How can an antibody grip a surface that mixes exposed aromatic rings with polar amides and charged arginines? The rings favor nonpolar cover, while polar groups need partners to replace the water they lose. The target here is an acylphosphatase from Granulicatella, and the binder is an antibody Fv.

Target: MITRQIRVWGRVQGVGFRFFTQQLAIQLEITGTVQNKMDGSVLAVAQGEPNAVNRFIERVKASTSPYGRVDRYEECSLMDAPLFTKFEII

Starting design: VH: EVQLLESGGGVVQPGGSLRLSCAASGFTLSKSIMNWVRQAPGRGLEWVSAIIQSEDDTYYADSVKGRFTISRDNSKNTLYLQMNSLRAEDTAVYYCAKKDYEGKSGGLGQLRAYWGQGTLVTVSS VL: DIVMTQSPLSLPVTPGEPASISCRSSQSLLHLDVLDYLDWYLQKPGQSPQLLIYLASKRESGVPDRFSGSGSGTDFTLKISRVEAEDVGVYYCMQIKQLPKTFGQGTRLEIK

Here is the predicted structure of the unmutated complex.
């Protein structure tokens, strides 16, 4: 079980990005969170089976919303993440 | 509660112009993806146009490109469709529509769709 | 453009019977091998369209569980396990994978 974080910039707020990201996470059996940030970015934290988490991260880079566009991203692994039991929009 | 009310339909000659309005209440229009969808009498649904994040973020069906302009006035919470160079095949009921991608606290997103009642545009000689 | 093809176009049903409507897309609606970007709508007589199913299989809030969506990629099905009189209307599938968004031709469900 691993935890990774990704922050995306672009046309990512107001396009259902958090909703579609949650639907993706549910389908891939990923737990964690997704939230809008004040600078217009979206931040996602994904926890689960390594291949599923990596697949989730790659899909987020390609935009989870059919209305969105990811122009830039930053990603990292989280070594001391808490246990998540569901994937929440916060 | 979310409500969408279209107006501005009517009868117009080919080559004429109309502006449709969609008065929105119960949500902030500037933060929503908004769509126009039309339905010719006795026919199916056809997507016409969308506005996404900003006034420059607009999209059109090929059948209306260059003739129709979607816009919104955030101070009036109103969506518009400016229709120019109207043709007989533009005759339809025009709906404004949106989906809410709800990110409520407590974590689980929900999707709801909202449509107005429609406004009839008839293009006839 | 993604072409959406429905069958049948007309569907007379006796109340209490099941009903099934097929929708085929000219291109895969599966986004990045995970999510199918397919909606189902019902337009009851004299009313605006209403959403029934999103992402191929998920019911909108308040939609009865007799409605179910299935399929993936290019082939999708809407099923009604027991048709009721209030289910009369025209059913549309719609793809949201790319612009322009496109609808199927519609399936008119009628009571025999």
């Amino acid at each position: 079980m691993i935890t990774r974080q990704i922050r995306v910039w672009g046309r990512v707020q107001g396009v259902g990005f958090r909703f579609f990201t949650q639907q993706l996470a549910i389908q891939l059996e990923i737990t964690g969170t997704v939230q809008n940030k004040m600078d217009g970015s979206v931040l996602a934290v994904a926890q689960g089976e390594p291949n599923a988490v990596n697949r989730f991260i790659e899909r987020v880079k390609a935009s989870t919303s059919p209305y969105g566009r990811v122009d830039r991203y930053e990603e990292c692994s989280l070594m001391d993440a808490p246990l998540f039991t569901k994937f929440e929009i916060i | 509660e979310v409500q969408l009310l279209e107006s501005g339909g009517g009868v117009v000659q080919p080559g004429g112009s109309l502006r449709l309005s969609c008065a929105a209440s119960g949500f902030t229009l500037s933060k929503s993806i908004m769509n126009w969808v039309r339905q010719a009498p006795g026919r199916g649904l056809e997507w016409v146009s969308a506005i996404i994040q900003s006034e420059d973020d607009t999209y059109y069906a090929d059948s209306v490109k260059g003739r129709f302009t979607i816009s919104r006035d955030n101070s009036k919470n109103t969506l518009y469709l400016q229709m120019n160079s109207l043709r007989a095949e533009d005759t339809a009921v025009y709906y404004c529509a949106k989906k809410d991608y709800e990110g409520k606290s407590g974590g689980l997103g929900q999707l709801r769709a909202y449509w107005g009642q429609g406004t009839l545009v008839t293009v006839s000689s | 453009d993604i072409v959406m093809t429905q069958s049948p176009l007309s569907l007379p049903v006796t109340p209490g019977e099941p009903a099934s409507i097929s929708c085929r897309s000219s291109q895969s609606l599966l986004h990045l091998d995970v999510l199918d970007y397919l909606d189902w709508y019902l337009q009851k007589p004299g009313q605006s369209p209403q959403l029934l199913i999103y992402l191929a299989s998920k019911r909108e809030s308040g939609v009865p569980d007799r409605f179910s969506g299935s399929g993936s990629g290019t082939d999708f099905t809407l099923k009604i396990s027991r048709v009721e009189a209030e289910d009369v209307g025209v059913y549309y599938c719609m793809q949201i994978k790319q612009l322009p968004k496109t609808f199927g031709q519609g399936t008119r469900l009628e009571i025999k």

Every structure and outcome here reflects a computed view of the interface, not an experiment. Numbering runs sequentially along each chain. Binder residues are marked VH or VL; unmarked residues are the target's. Each variant is compared with the template, the best design so far.

## Variant 1

What does VH K31Q/E102N/L111W do to binding?

Result: Predicted binding becomes much weaker. In the template, VH Leu111 rests on Phe19, while the other two residues contribute little contact. Tryptophan may be too bulky here, but no reliable pose emerges to check this.

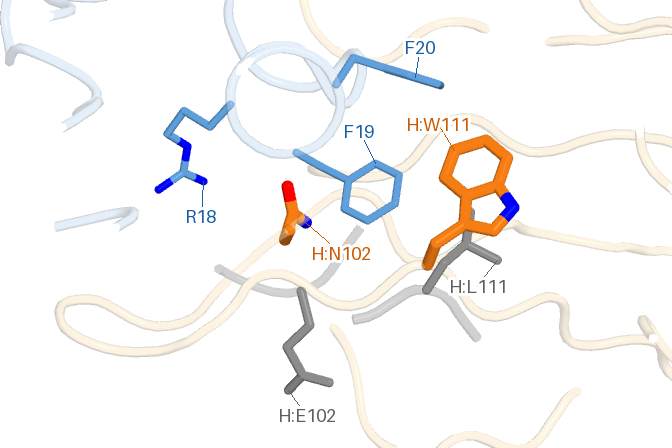
VH L111W/E102N near Arg18, Phe19 and Phe20, with old side chains gray, new ones orange and target residues blue. These views use one predicted model apiece and draw its polar contacts as dashes; the text goes by what most predictions agree on, which may be fewer bonds.

## Variant 2

Does VH G107S with VL L35S/Y54E help, hurt or do neither?

Result: It hurts predicted binding badly, leaving the pose uncertain. The backbone of VH Gly107 hydrogen-bonds to Gln22 and Ile89, VL Leu35 covers Gln23 and Leu24, and VL Tyr54 meets Phe19. Polar replacements could sacrifice that packing, though no change is isolated.

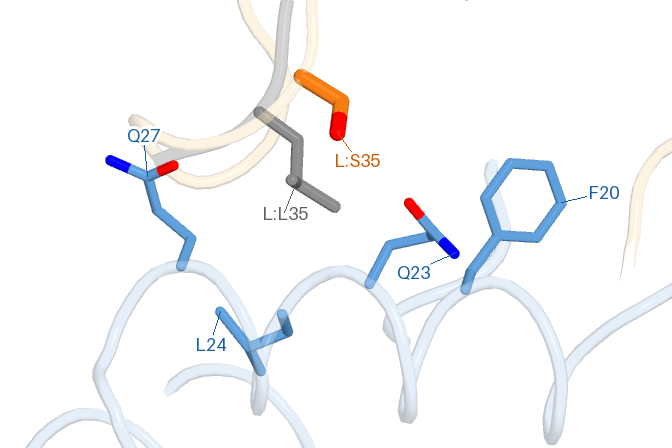
VL L35S beside Phe20, Gln23, Leu24 and Gln27.

## Variant 3

Up, down or flat: binding after VH D57E/G109Y with VL L35P?

Result: Far down, by prediction, with no settled pose. The changes alter a salt bridge partner of Arg11, a glycine bonded to Gln22, and the cover over Leu24. Proline might also distort CDR-L1.

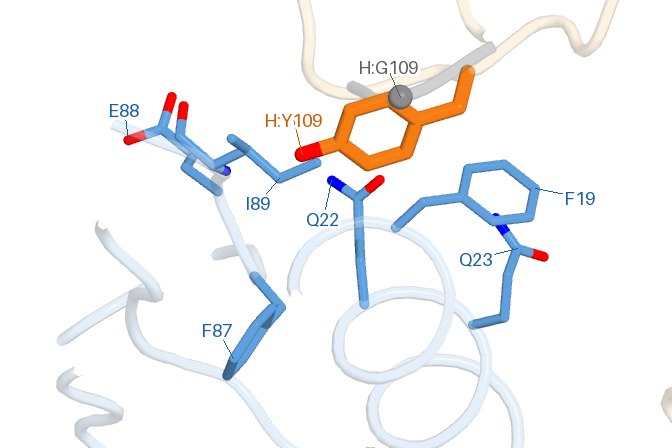
VH G109Y laid onto the earlier pose, near Phe19, Gln22 and Ile89.

## Variant 4

Does VH G103P make a weaker binder?

Result: No, a stronger one in the model, and it becomes the template. Glycine only grazes Ile89, whereas proline packs against it and may stiffen CDR-H3. VH Ile52 also gains contact with Arg11.

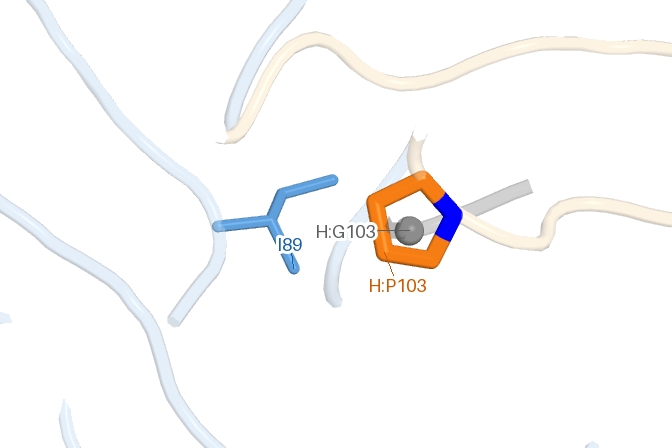
VH G103P beside Ile89.

## Variant 5

How does VH Y101F/G106D affect binding?

Result: Predicted binding strengthens, and both changes are kept. VH Phe101 covers Gly16, Phe19 and Phe20 as tyrosine did, and VH Asp106 still only brushes Lys86 and Glu88. Shedding a hydroxyl may suit this nonpolar patch, but the contacts do not explain the gain.

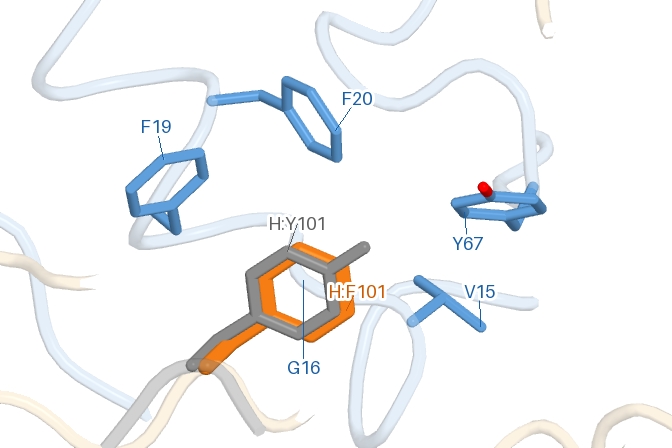
VH Y101F among Gly16, Phe19 and Phe20.

## Variant 6

Is VH I52D/D106K helpful, harmful or neutral?

Result: Very harmful to modelled binding. VH Asp52 trades packing on Arg11 for a salt bridge, VH Gln53 stops packing there, and VH Lys106 finds no steady partner. The new ion pair may not repay the cost of shielding a charge from water.

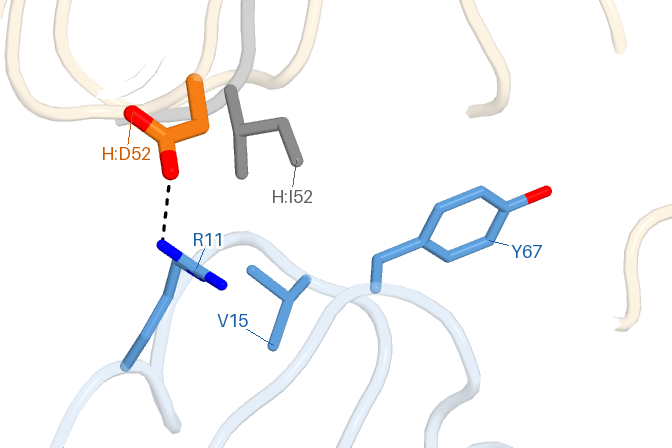
VH I52D near Arg11, Val15 and Tyr67.

## Variant 7

Does binding rise, fall or hold after VH D57W/G107I with VL Y37Q?

Result: It is predicted to fall steeply. VH Trp57 touches Arg11 without the salt bridge, VH Ile107 loses the backbone bonds to Gln22 and Ile89, and VL Gln37 keeps Pro66 but releases Phe20 and Thr64. A new salt bridge from VH Glu102 to Arg18 apparently cannot compensate.

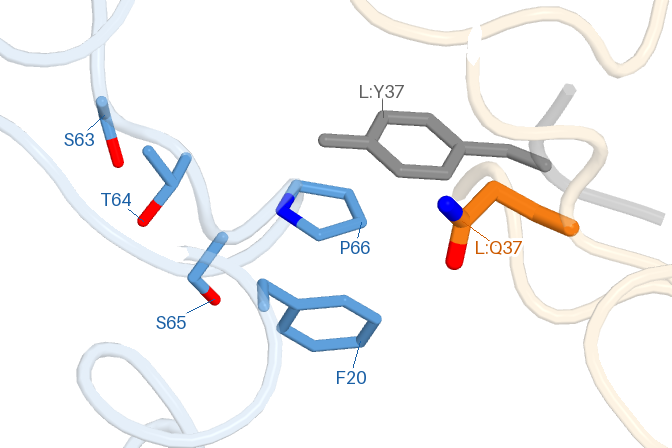
VL Y37Q near Phe20, Thr64 and Pro66.

## Variant 8

Would VH Q110E weaken the binder?

Result: No, predicted binding is about equivalent, and the template stays. Either side chain merely skims Phe19, so the added charge probably has little to act on.

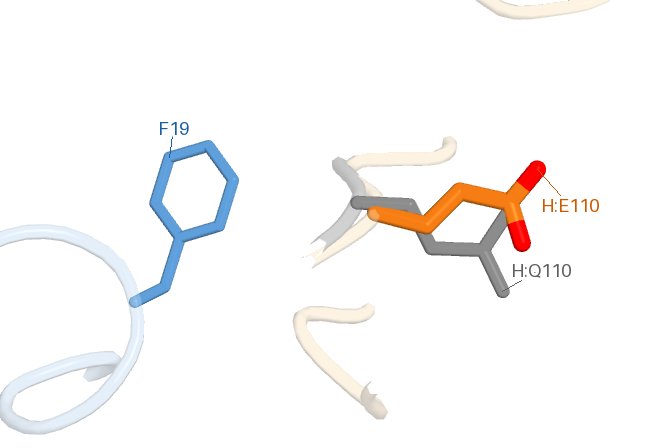
VH Q110E near Phe19.

## Variant 9

What consequence does VH D106I/G107A with VL V34A have?

Result: Computed binding becomes far weaker, with no dependable pose. VH Asp106 is peripheral, but VL Val34 packs on Leu24 and Gln27, which alanine would cover less well. Even a methyl group at VH 107 might disturb its backbone bonds.

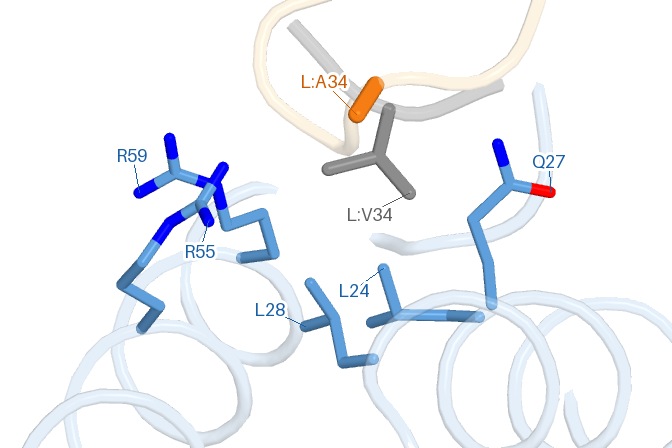
VL V34A laid onto the earlier pose, near Leu24 and Gln27.

## Variant 10

Rate VH I33M/G109Y: helps, hurts or neutral?

Result: It hurts predicted binding. VH Met33 keeps Tyr67 but loses Val15. VH Tyr109 retains the backbone bond to Gln22 and reaches Ile89, seemingly displacing VH Pro103 and VH Gly107, which both lose their hold on that residue.

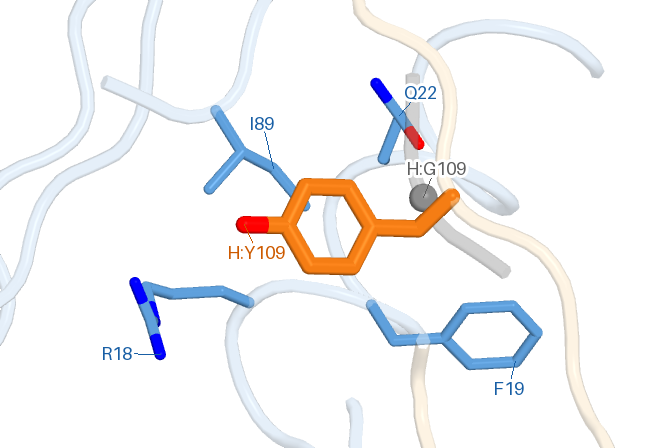
VH G109Y near Phe19, Gln22 and Ile89.

## Variant 11

Up, down or flat: binding after VH Y59W with VL Y54V?

Result: Roughly flat in the model, so neither is kept. VH Trp59 replaces a hydrogen bond to Arg11 with packing. VL Val54 still touches Phe19, now joined by VL Lys58, so an aromatic ring seems dispensable here.

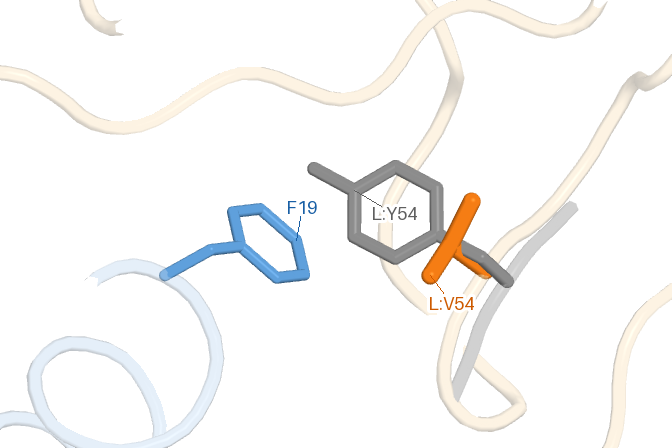
VL Y54V beside Phe19.

## Variant 12

Does VH F101S/G109Y weaken the binder?

Result: Yes, by prediction. VH Ser101 keeps Phe19 but is too small to cover Gly16 and Phe20. VH Tyr109 again takes the Ile89 contact from VH Pro103. Either could be responsible.

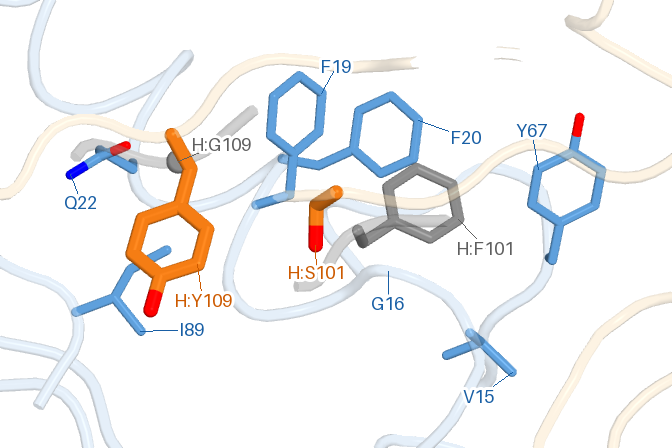
VH F101S/G109Y near Gly16, Phe19, Phe20, Gln22 and Ile89.

## Variant 13

What does VH L108R do to binding?

Result: Predicted binding is essentially unchanged, and the template stays. Leucine and arginine alike make only glancing contact with Gln22, suggesting a side chain that mostly faces solvent.

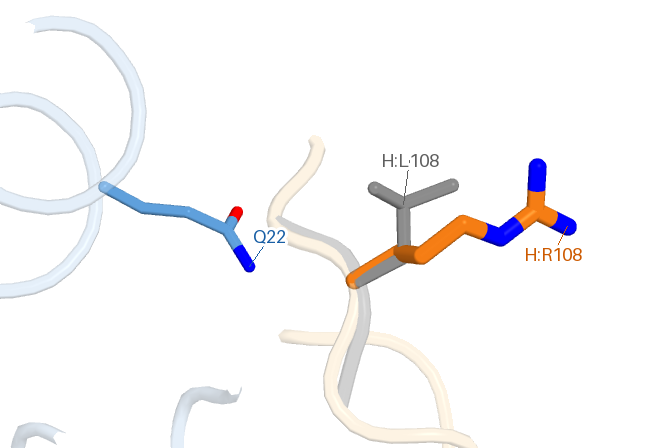
VH L108R near Gln22.

## Variant 14

Does VH P103D with VL V34R/Y54L help, hurt or do neither?

Result: It hurts predicted binding severely, and the pose is unresolved. Charges replace the nonpolar side chains against Ile89 and Leu24, a plausible cause. VL Leu54 seems less suspect, since valine was tolerated there.

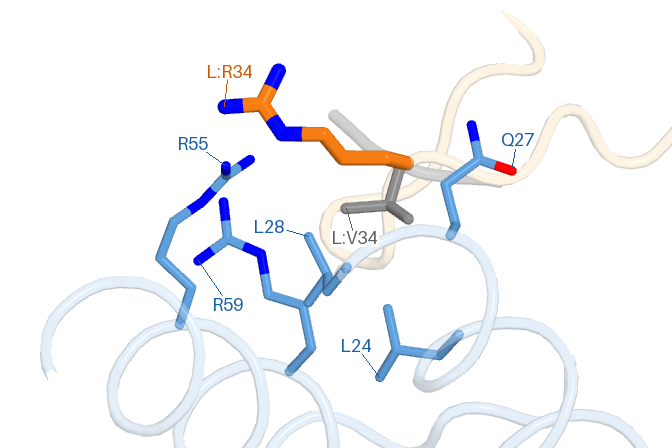
VL V34R laid onto the earlier pose, near Leu24, Gln27 and Arg59.

## Variant 15

Does binding rise, fall or hold after VH K31D/Q110E with VL Y37L?

Result: It rises in the model, and all three enter the template. VL Leu37 keeps Pro66 but gives up Phe20 and the bond to Thr64, whose backbone VL His31 now binds instead of Ser63. VL Leu32 takes over Leu24 from VL Val34. VH Asp31 hardly touches Gly14, though its charge may suit the nearby arginines. VH Q110E alone was neutral, pointing toward the other changes.

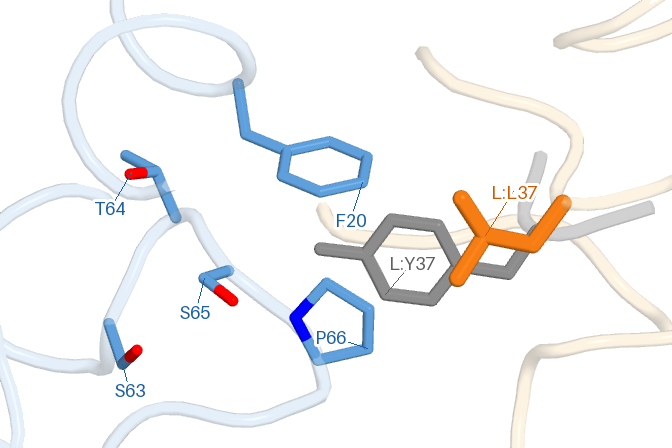
VL Y37L near Phe20, Ser63, Thr64 and Pro66.

## Variant 16

Is the binder weaker with VH D31T/L108K and VL Y54V?

Result: Yes, it is predicted to be. VH Thr31 and VH Lys108 stay marginal, and this time VL Val54 loses Phe19. VH Phe101 shifts from Gly16 and Phe20 toward Arg18 and Ile89, while VH Pro103 leaves Ile89. The cost may lie in this rearrangement.

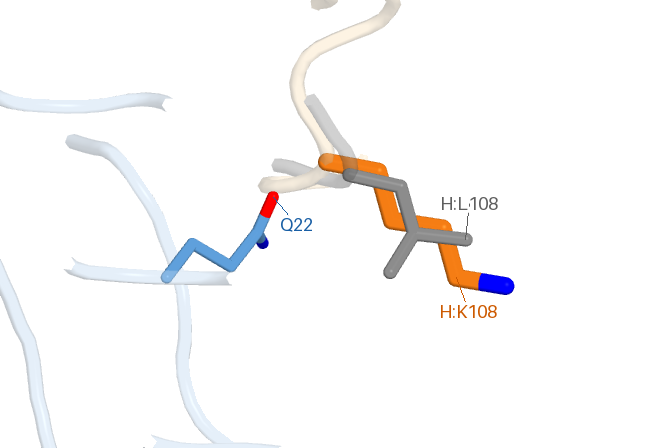
VH L108K near Gln22.

## Variant 17

How does VH G109S affect binding?

Result: Predicted binding weakens. Serine adds a side-chain hydrogen bond to Gln22, and VL gains contacts with Pro66 and Tyr67. However, VH Phe101 loses Phe20 and VH Pro103 loses Ile89. Even a small side chain here seems to unseat CDR-H3.

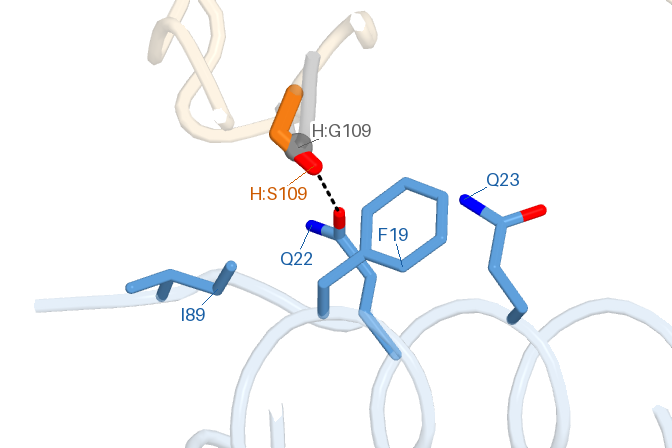
VH G109S near Phe19, Gln22 and Ile89.

## Variant 18

Is VH L108R with VL L29V/L99F helpful, harmful or neutral?

Result: Helpful to predicted binding, and all three are kept. VL Phe99 packs on Tyr67, where leucine had no steady contact, and VL His31 gains Pro66, although hydrogen bonds to Arg11 and Lys86 lapse. VL Val29 stays clear of the target and VH L108R alone was neutral, so the new ring is the likeliest contributor, though not tested alone.

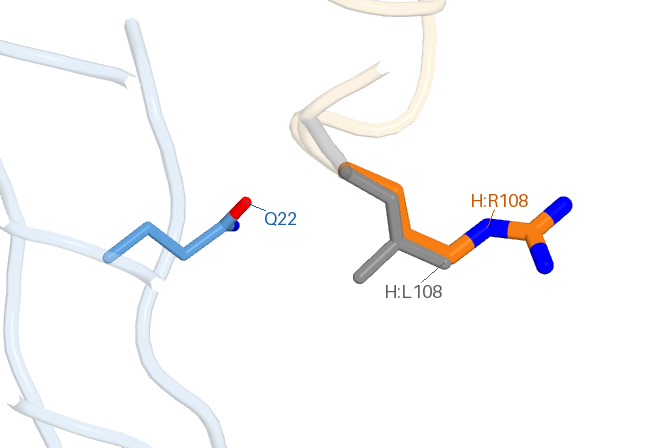
VH L108R beside Gln22.

## What the target wants

Variant 18 is the best design overall, predicted to bind far better than the start, with a confidently modelled interface.

Final design: VH: EVQLLESGGGVVQPGGSLRLSCAASGFTLSDSIMNWVRQAPGRGLEWVSAIIQSEDDTYYADSVKGRFTISRDNSKNTLYLQMNSLRAEDTAVYYCAKKDFEPKSDGRGELRAYWGQGTLVTVSS VL: DIVMTQSPLSLPVTPGEPASISCRSSQSVLHLDVLDLLDWYLQKPGQSPQLLIYLASKRESGVPDRFSGSGSGTDFTLKISRVEAEDVGVYYCMQIKQFPKTFGQGTRLEIK

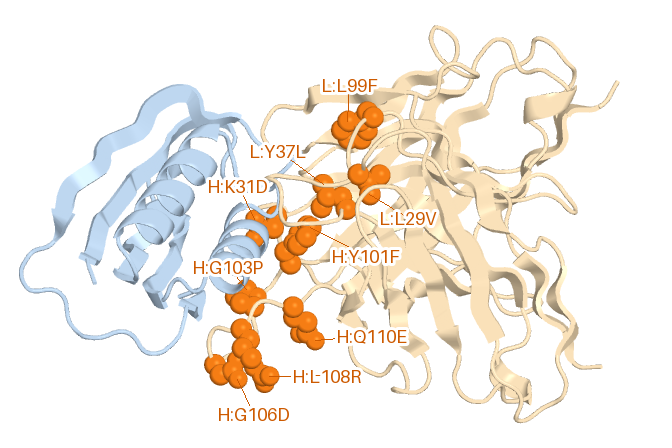
The whole final complex, target pale blue and binder pale orange, with side chains that differ from the start as orange spheres.

The predictions favor nonpolar cover for the target's exposed rings. VH Phe101 spans Gly16, Phe19 and Phe20, supported at Phe19 by VH Leu111 and VL Tyr54. VL Leu37 meets Pro66, while VH Ile33 and VL Phe99 meet Tyr67. VL Val34 and VL Leu35 lie along the helix at Gln27 and Gln23.

At Gln22 and Ile89, they favor proline at VH 103 and glycines at VH 107 and 109, bonding through the backbone. Every variant replacing either glycine fares worse, though only VH G109S isolates the effect.

Acidic side chains pair with the arginines in the final model: VH Asp31 with Arg18, VH Glu55 with Arg11 and Arg69, VH Asp57 with Arg11, and VL Asp33 with Arg59. VH 108 and 110 tolerate charge. The predictions argue against crowding the CDR-H3 glycines, shrinking VH Phe101, or trading established packing, such as that of VH Ile52, for a new salt bridge or hydrogen bond.